# Side-chain replacements in a minibinder against a Homburgvirus DUF1642 protein

The binder covered a largely helical surface of a DUF1642 domain-containing protein from Homburgvirus, along with neighbouring loops and strands. It comprised 63 residues, arranged as an arginine-rich tail followed by two helices. All structures and effects on binding described here came from computation, not experiment.

Target sequence: MKHKVGDRVELIWYEVIREVIIVEELPKGEYVVEFVHDGERETIHEAGIMETGTITKLASEELVKLPTYMEDWLEFGDRQGYDLVDLFNYYNSNMSKEVEGWILNSETNQYKLAMAWLCGYVVEEEEL

Starting binder: RRRRRRRPRADDEEQRERALRAYRQIAEVRARAVRDGDGSDHTIAIYQIVIKILRRILRALFS

The two are predicted to dock like this:
């Protein structure tokens, strides 16, 4: 997302959400921001800026749905002591081609994998 | 027949804490790998995918 000088946005800064104002646009998607609470300035990349528009509420009442082979992968990772990077590592010989394809197929699936690991999941039944 | 859930659903505060912890840990590992020149190109790419996804999750959780 592109921002303009003067925009008031939020970012995650050392585990705290901070309000900042964009004070300068830099090349390669970087911005100089000024923190509202203390006036300090930092250079940040646009990927670190939280969107200021309407945020789609997570369906926090619903768990992500995974196919059975992704449950198998998550259970294997739990037994192996994997972290989230290990779970995404499609160069790992323990990762099946099914899992690899599912992860690389879409960013939505990547989101689902991370959410499932952090917050829980439900296994999607096969058609019956 | 529905399969069991891997983990119970975390409440909103626990979800935020878990996501922040994962983000901080992975960002630190990536920074170290880049600084030390120790990561292969594909390892760095995996870190960046995970960091991007975690930022998306954090944006959703902290709005």
């Amino acid at each position: 997302m592109k921002h303009k000088v003067g925009d008031r946005v939020e970012l995650i800064w050392y585990e705290v959400i901070r309000e900042v104002i964009i004070v300068e646009e830099l090349p390669k998607g970087e911005y100089v921001v000024e923190f509202v609470h203390d006036g300090e300035r930092e250079t940040i990349h646009e990927a670190g800026i939280m969107e200021t528009g309407t945020i789609t509420k997570l369906a926090s009442e619903e768990l992500v749905k995974l196919p059975t082979y992704m449950e198998d992968w998550l259970e294997f990772g739990d037994r192996q002591g994997y972290d989230l990077v290990d779970l995404f590592n499609y160069y790992n010989s323990n990762m099946s081609k099914e899992v690899e394809g599912w992860i690389l197929n879409s960013e939505t699936n990547q989101y689902k994998l991370a959410m499932a690991w952090l917050c829980g999941y439900v296994v999607e039944e096969e058609e019956l | 027949r529905r399969r069991r859930r891997r983990r119970p659903r975390a409440d909103d505060e626990e979800q935020r804490e878990r996501a922040l912890r994962a983000y901080r840990q992975i960002a630190e590992v990536r920074a170290r790998a880049v600084r030390d020149g120790d990561g292969s190109d594909h390892t760095i790419a995996i870190y960046q995918i995970v960091i991007k996804i975690l930022r998306r999750i954090l944006r959703a959780l902290f709005s």

The binder's second helix lay along target L84, V85 and F88 and continued over Y111, A114 and M115. Its first helix met target L118 and C119, while its tail ran past target L63, Y121 and V122. Each variant was built on, and compared with, the running best. Replacements always refer to the binder.

## A22P, Y47F and R56A

Binder A22, in the first helix, had no steady contact. In the second, Y47 rested on target V85 and R56 grazed target E107 and Y111. The predicted verdict was worse binding, and the starting design remained the running best. No reliable pose emerged. Proline may have disrupted the first helix, although its effect was not isolated.

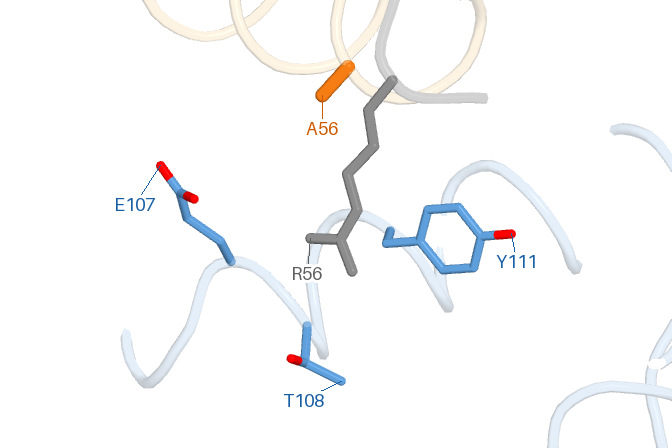
R56A overlaid on the earlier pose near target E107, T108 and Y111, with the old side chain gray, the new one orange and target residues blue. Throughout, dashed lines are the polar contacts of just the one model drawn; the text follows the consensus of the predictions, so the two can differ.

## R1P and R3F

In the tail, R1 had no stable partner, while R3 formed a salt bridge with target E71. The predicted effect on binding was an improvement, and this variant became the running best. P1 brushed target E124, and F3 settled against target K65, V122 and E124. The ring plausibly suited valine and the nonpolar stems of the charged residues, though P1 may also have contributed.

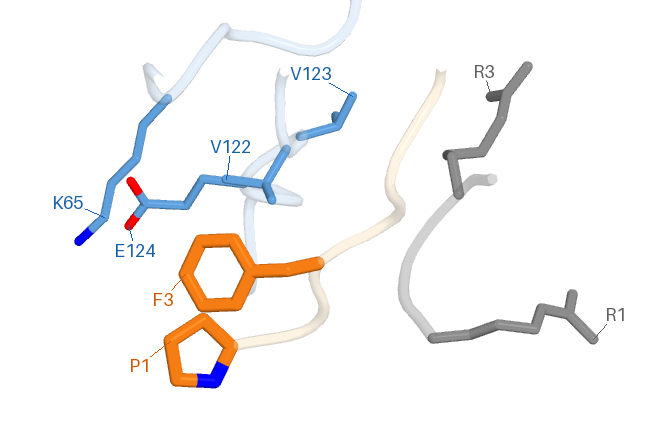
R3F and R1P near target K65, V122, V123 and E124, with the old binder overlaid on the new pose.

## K52E and R59E

On the second helix, K52 formed a salt bridge with target E107, and R59 had no persistent contact at this stage. Under these charge reversals, modelled binding was worse, and both were discarded. Neither glutamate found a steady partner. E52 probably exchanged attraction to target E107 for repulsion.

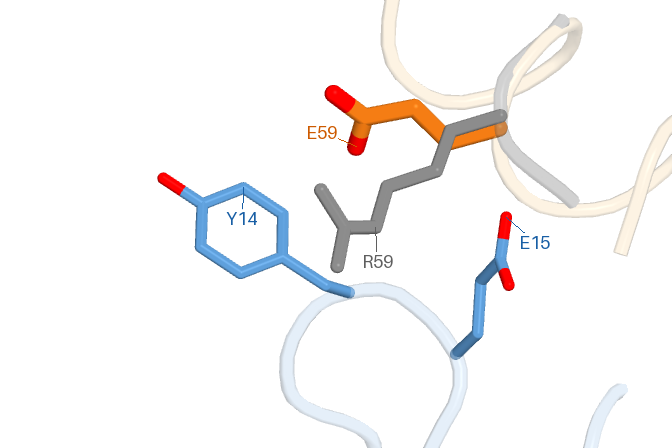
R59E near target Y14 and E15, with the old binder overlaid on the new pose.

## A10P and R55E

A10, in the loop before the first helix, only skimmed target C119, and R55 in the second helix held no steady contact. The computed outlook for binding was positive, making this the new running best. P10 packed against target C119, E55 remained unengaged, and binder R9 lost its hydrogen bond to the backbone of target S60. Proline may have stiffened the loop while supplying nonpolar contact, but the two replacements were not separated.

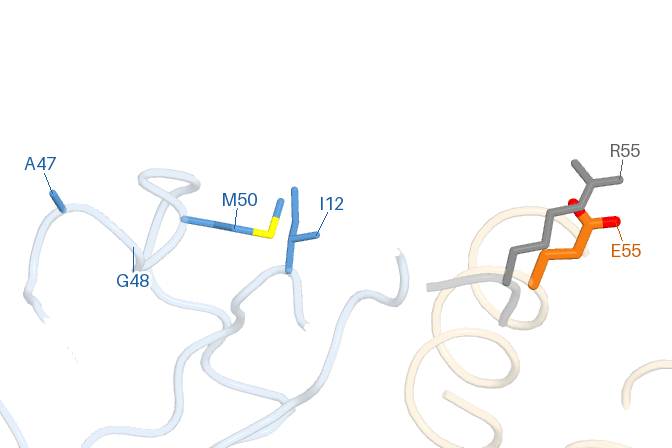
R55E beside target I12, A47, G48 and M50.

## R18F and I26M

In the first helix, R18 lay against target L118 and hydrogen-bonded to its backbone, while I26 touched target V85. The variant was predicted to underperform the running best by a wide margin and was dropped. Without a dependable pose, the cause remained uncertain. Flexible methionine may have fitted V85 less well than branched isoleucine, alone or in combination with the change at 18.

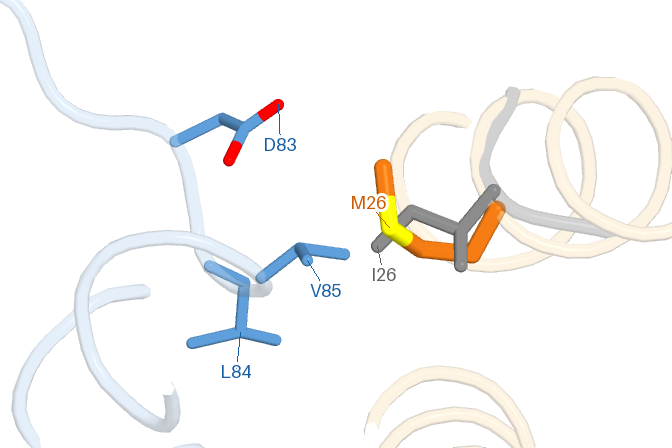
I26M overlaid on the earlier pose near target D83, L84 and V85.

## R18P and K52N

R18 again began with its hold on target L118, whereas K52 now scarcely reached target E107. The pair greatly weakened predicted affinity and was not retained. The binder could not be placed with confidence. Proline lacks the backbone NH used in helical hydrogen bonding and may have distorted the first helix, while asparagine removed a positive charge near E107.

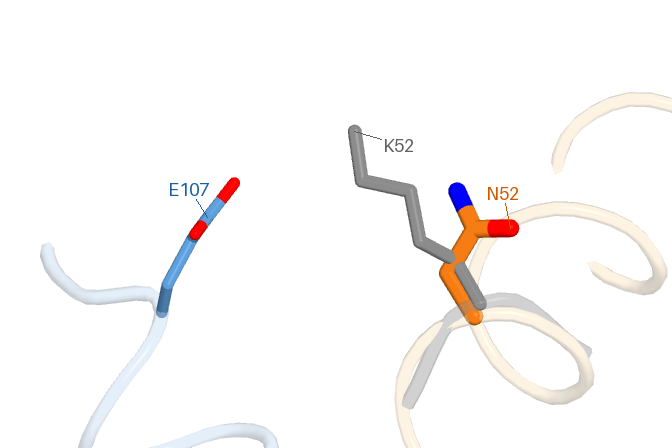
K52N overlaid on the earlier pose beside target E107.

## F3R and R18N

F3 rested on target K65, V122 and E124, and R18 on target L118. The modelled result was poorer binding, so the running best stood. R3 only brushed target V123, and N18 hardly reached L118. Reduced packing at either site could have accounted for the decline.

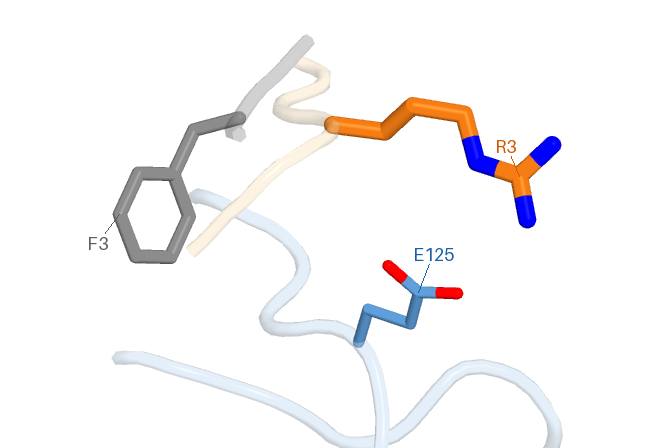
F3R near target E125, with the old binder overlaid on the new pose.

## A19H and K52N

A19, in the first helix, lightly touched target L118, as K52 did target E107. Judged against the running best, the predicted effect was a reduction in binding, and neither was kept. H19 pressed on L118, N52 had no steady partner, and the pose shifted. Binder R6 gained a salt bridge with target D78, but I57 left target A114. The larger histidine may have displaced the binder, and the lost charge may also have mattered.

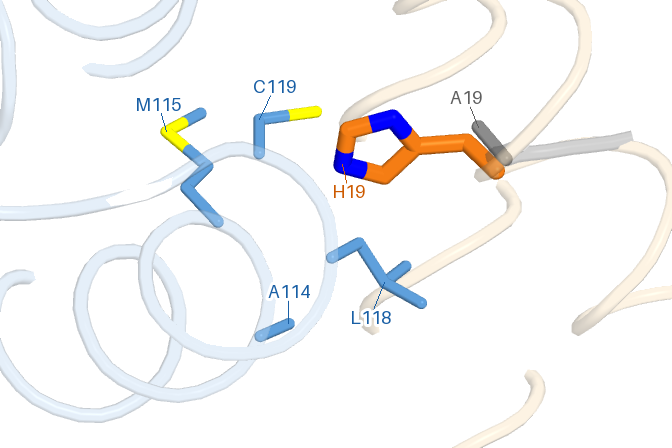
A19H near target A114, M115, L118 and C119, with the old binder overlaid on the new pose.

## R18K and L54A

R18 engaged target L118, and L54 in the second helix packed against target L84. With these replacements, computed binding was much worse, and the variant was set aside. K18 made only glancing contact with L118, A54 lost L84, and the binder moved, shedding several tail contacts. Shortening leucine probably left a hydrophobic gap, and preserving the charge at 18 did not preserve its hydrogen bond.

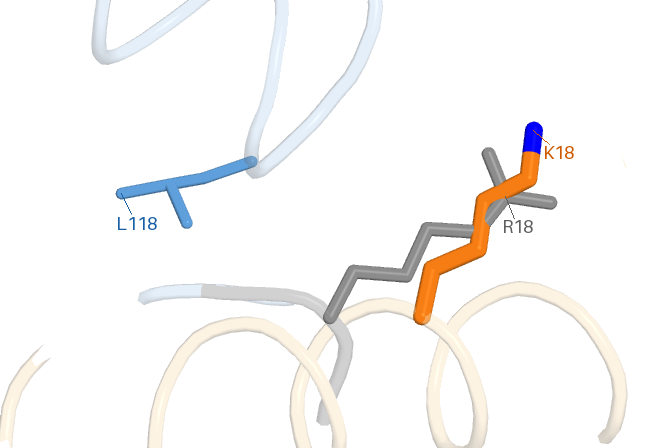
R18K beside target L118, with the old binder overlaid on the new pose.

## I49L, I53T and R56A

Along the second helix, I49 touched target F88, I53 touched target Q110, and R56 grazed target E107 and Y111. The predicted outlook was favourable, and all three entered the running best. L49 retained F88, T53 contacted both F88 and Q110, and A56 skimmed Y111. Binder I46 gained target V85 and A60 gained target Y111, although the tail lost contacts. Smaller side chains may have let the helix seat more closely. R56A had also appeared in the first variant, so its individual value remained unresolved.

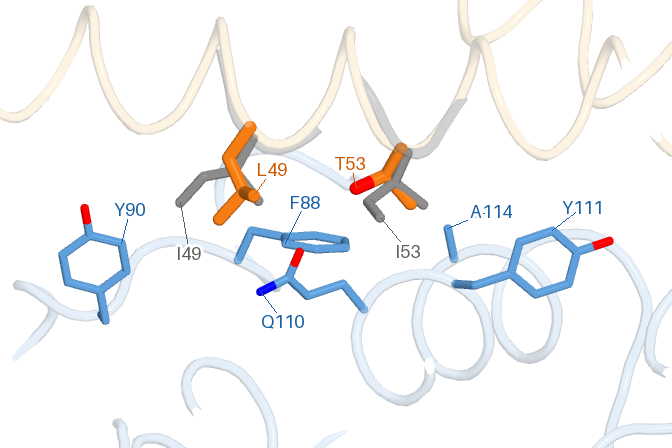
I53T and I49L near target F88, Y90, Q110, Y111 and A114, with the old binder overlaid on the new pose.

## R9L and K52R

Tail residue R9 lay on target L63, while K52 again formed a salt bridge with target E107. In the model, the variant performed like the running best, which was retained. L9 spread across target E61, E62 and L63, and R52 kept the salt bridge. Each apparently preserved the useful feature of its predecessor: nonpolar contact at 9 and positive charge at 52.

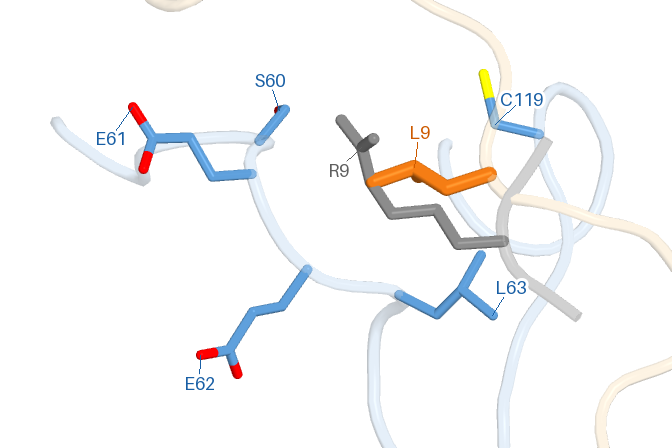
R9L near target S60, E61, E62, L63 and C119.

## V29T and I46T

V29 in the first helix had no steady contact, whereas I46 in the second nestled among target V85, F88, N89, Y90 and Y91. The pair left predicted affinity essentially unchanged and was not adopted. T29 stayed unengaged. T46 kept V85, F88 and N89 but lost the tyrosines, while binder H42 gained a hydrogen bond to target N89. That bond and threonine's branched shape may have limited the cost.

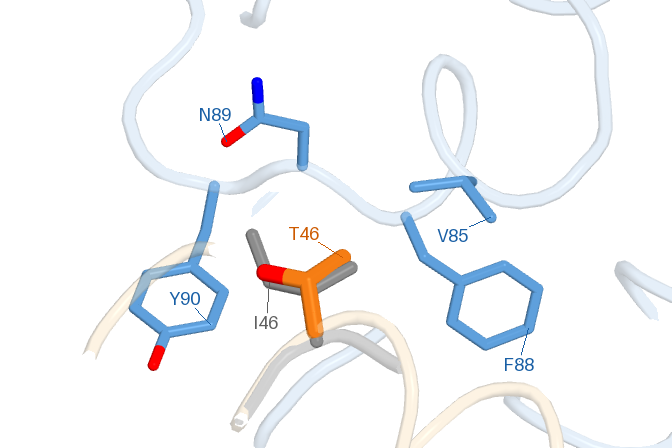
I46T near target V85, F88, N89 and Y90, with the old binder overlaid on the new pose.

## Q15R and Q48R

Q15 in the first helix rested on target C119, and Q48 in the second had no regular partner. The prediction was for weaker binding, and both were rejected. R15 kept C119 and hydrogen-bonded to the backbone of target S60, while R48 remained free. However, the pose shifted, and binder I46 lost target V85 and Y91. The new bond may have come at the expense of hydrophobic packing.

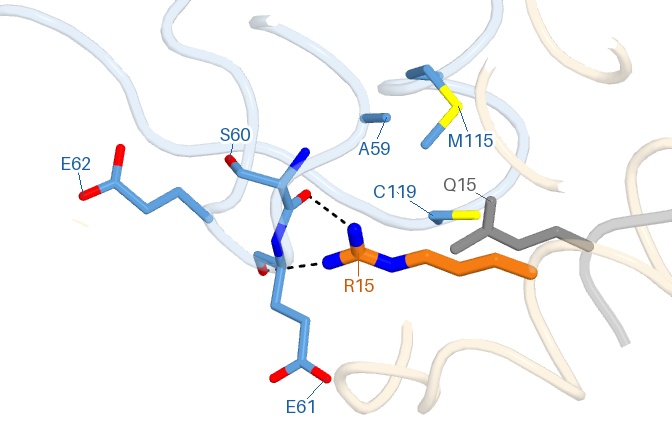
Q15R near target S60, E61, M115 and C119.

## Q48S, E55L and A56S

In the second helix, Q48 and E55 lacked steady contacts, and A56 just reached target Y111. The computed effect on binding was neutral, leaving the running best in place. L55 packed on target I12 and G48, S48 brushed target H45 and A47, and S56 brushed target I55 and Y111. Binder R59 lost its contact with target I17, which may have offset these peripheral gains.

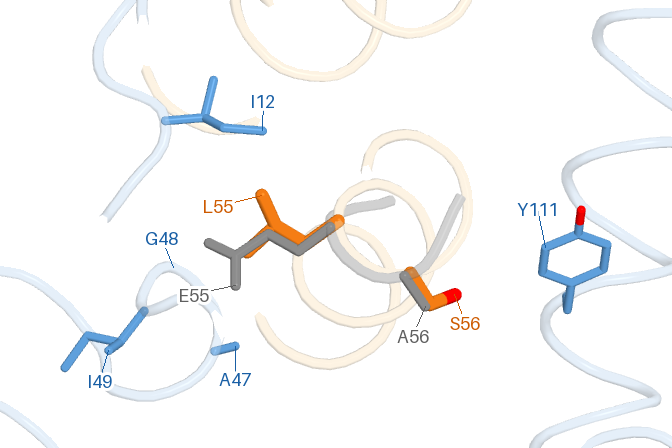
E55L and A56S near target I12, A47, G48 and Y111, with the old binder overlaid on the new pose.

## F3L and I46A

F3 by now only grazed target V123, while I46 contacted target V85 and F88 through Y91. Under these replacements, predicted binding was far worse, and neither was carried forward. L3 met target K65 and E124, and the tail gained backbone hydrogen bonds to target Y121 and V123. A46, however, retained only target N89. Unlike threonine, alanine was probably too small to cover V85 and F88.

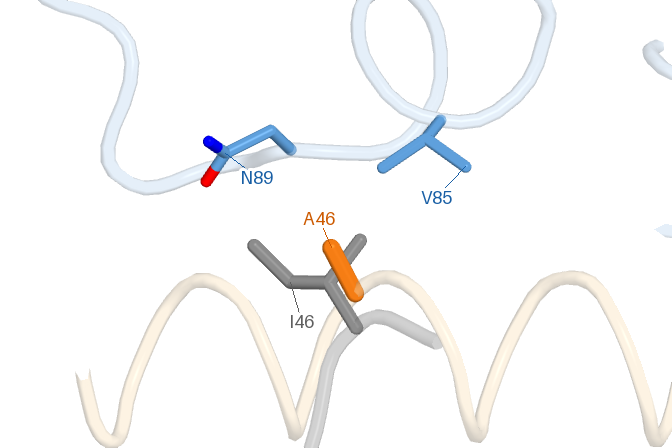
I46A near target V85 and N89, with the old binder overlaid on the new pose.

## R9L and R18F

R9 touched target L63, and R18 hydrogen-bonded to the backbone of target L118. The modelled outlook was neutral, so the running best was kept. L9 again covered target E61 through L63, F18 packed against L118, and binder R2 gained a salt bridge with target E125. Aromatic packing may have substituted for the hydrogen bond. The earlier large loss with R18F therefore probably depended on I26M or on the different background.

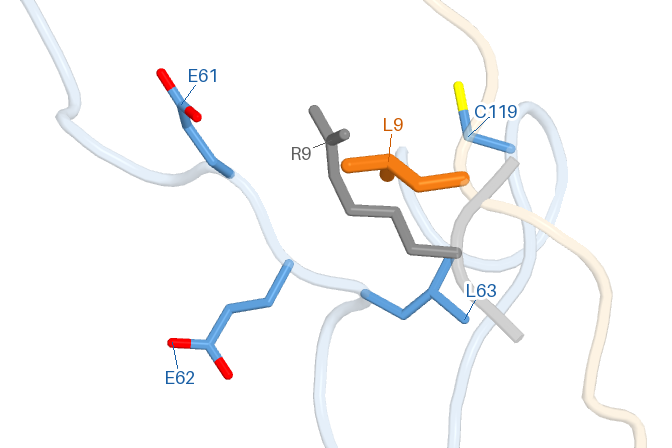
R9L near target E61, E62, L63 and C119.

## R7L, Q15G and A56L

Tail residue R7 had no steady contact, Q15 lay on target C119, and A56 skimmed target Y111. The variant was predicted to fall far below the running best and was discarded. Neither L7 nor G15 held a partner. L56 met target I55 and E107, while binder A60 lost target Y111, as it had in some neutral variants. Glycine may have destabilised the first helix besides giving up C119, and bulk at 56 may have added to the cost.

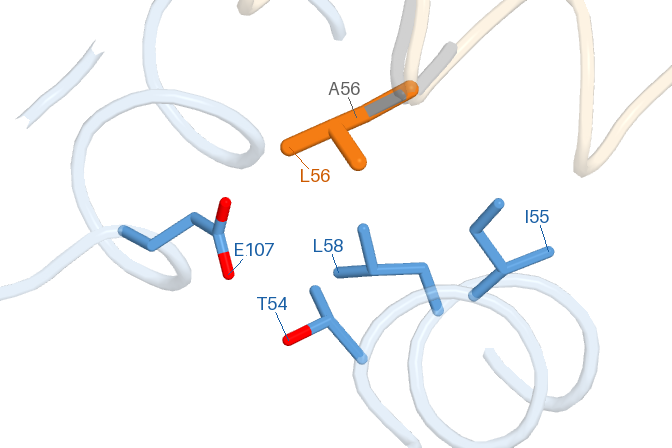
A56L near target T54, I55, L58 and E107, with the old binder overlaid on the new pose.

## The final design and the preferences of the target

The best design overall carried R1P, R3F, A10P, I49L, I53T, R55E and R56A. It was predicted to bind far better than the starting design, with a confidently modelled interface.

Final binder: PRFRRRRPRPDDEEQRERALRAYRQIAEVRARAVRDGDGSDHTIAIYQLVIKTLEAILRALFS

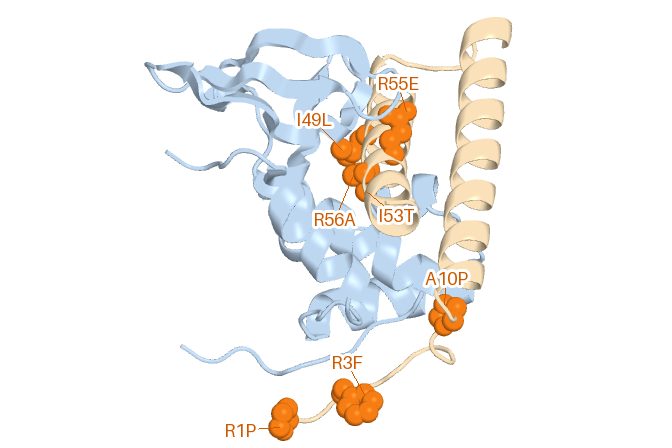
The final complex, with the target pale blue, the binder pale orange and side chains that differ from the start shown as orange spheres.

The predictions favoured a mostly hydrophobic second helix. Binder I46, Y47, L49, V50 and L54 covered the patch around target L84, V85 and F88, supported by I26 and H42, while I57 and A60 met the helix bearing target Y111. Position 46 suited a branched side chain, either isoleucine or threonine. The best design paired threonine at 53 with alanine at 56, and lysine or arginine at 52 complemented target E107.

Beyond this helix, the models favoured proline at binder position 10 and glutamine at 15 against target C119, and a large side chain at 18, arginine or in one setting phenylalanine, against target L118. Arginine or leucine at 9 served for target L63. Phenylalanine at 3 accompanied a gain, although tail contacts were changeable.

The predictions disfavoured variants with proline inside the first helix, glycine or arginine at 15, alanine at 46 or 54, or no positive charge at 52. Because replacements came in groups, these preferences remained inferences, but added peripheral contacts repeatedly failed to make up for lost packing along the second helix.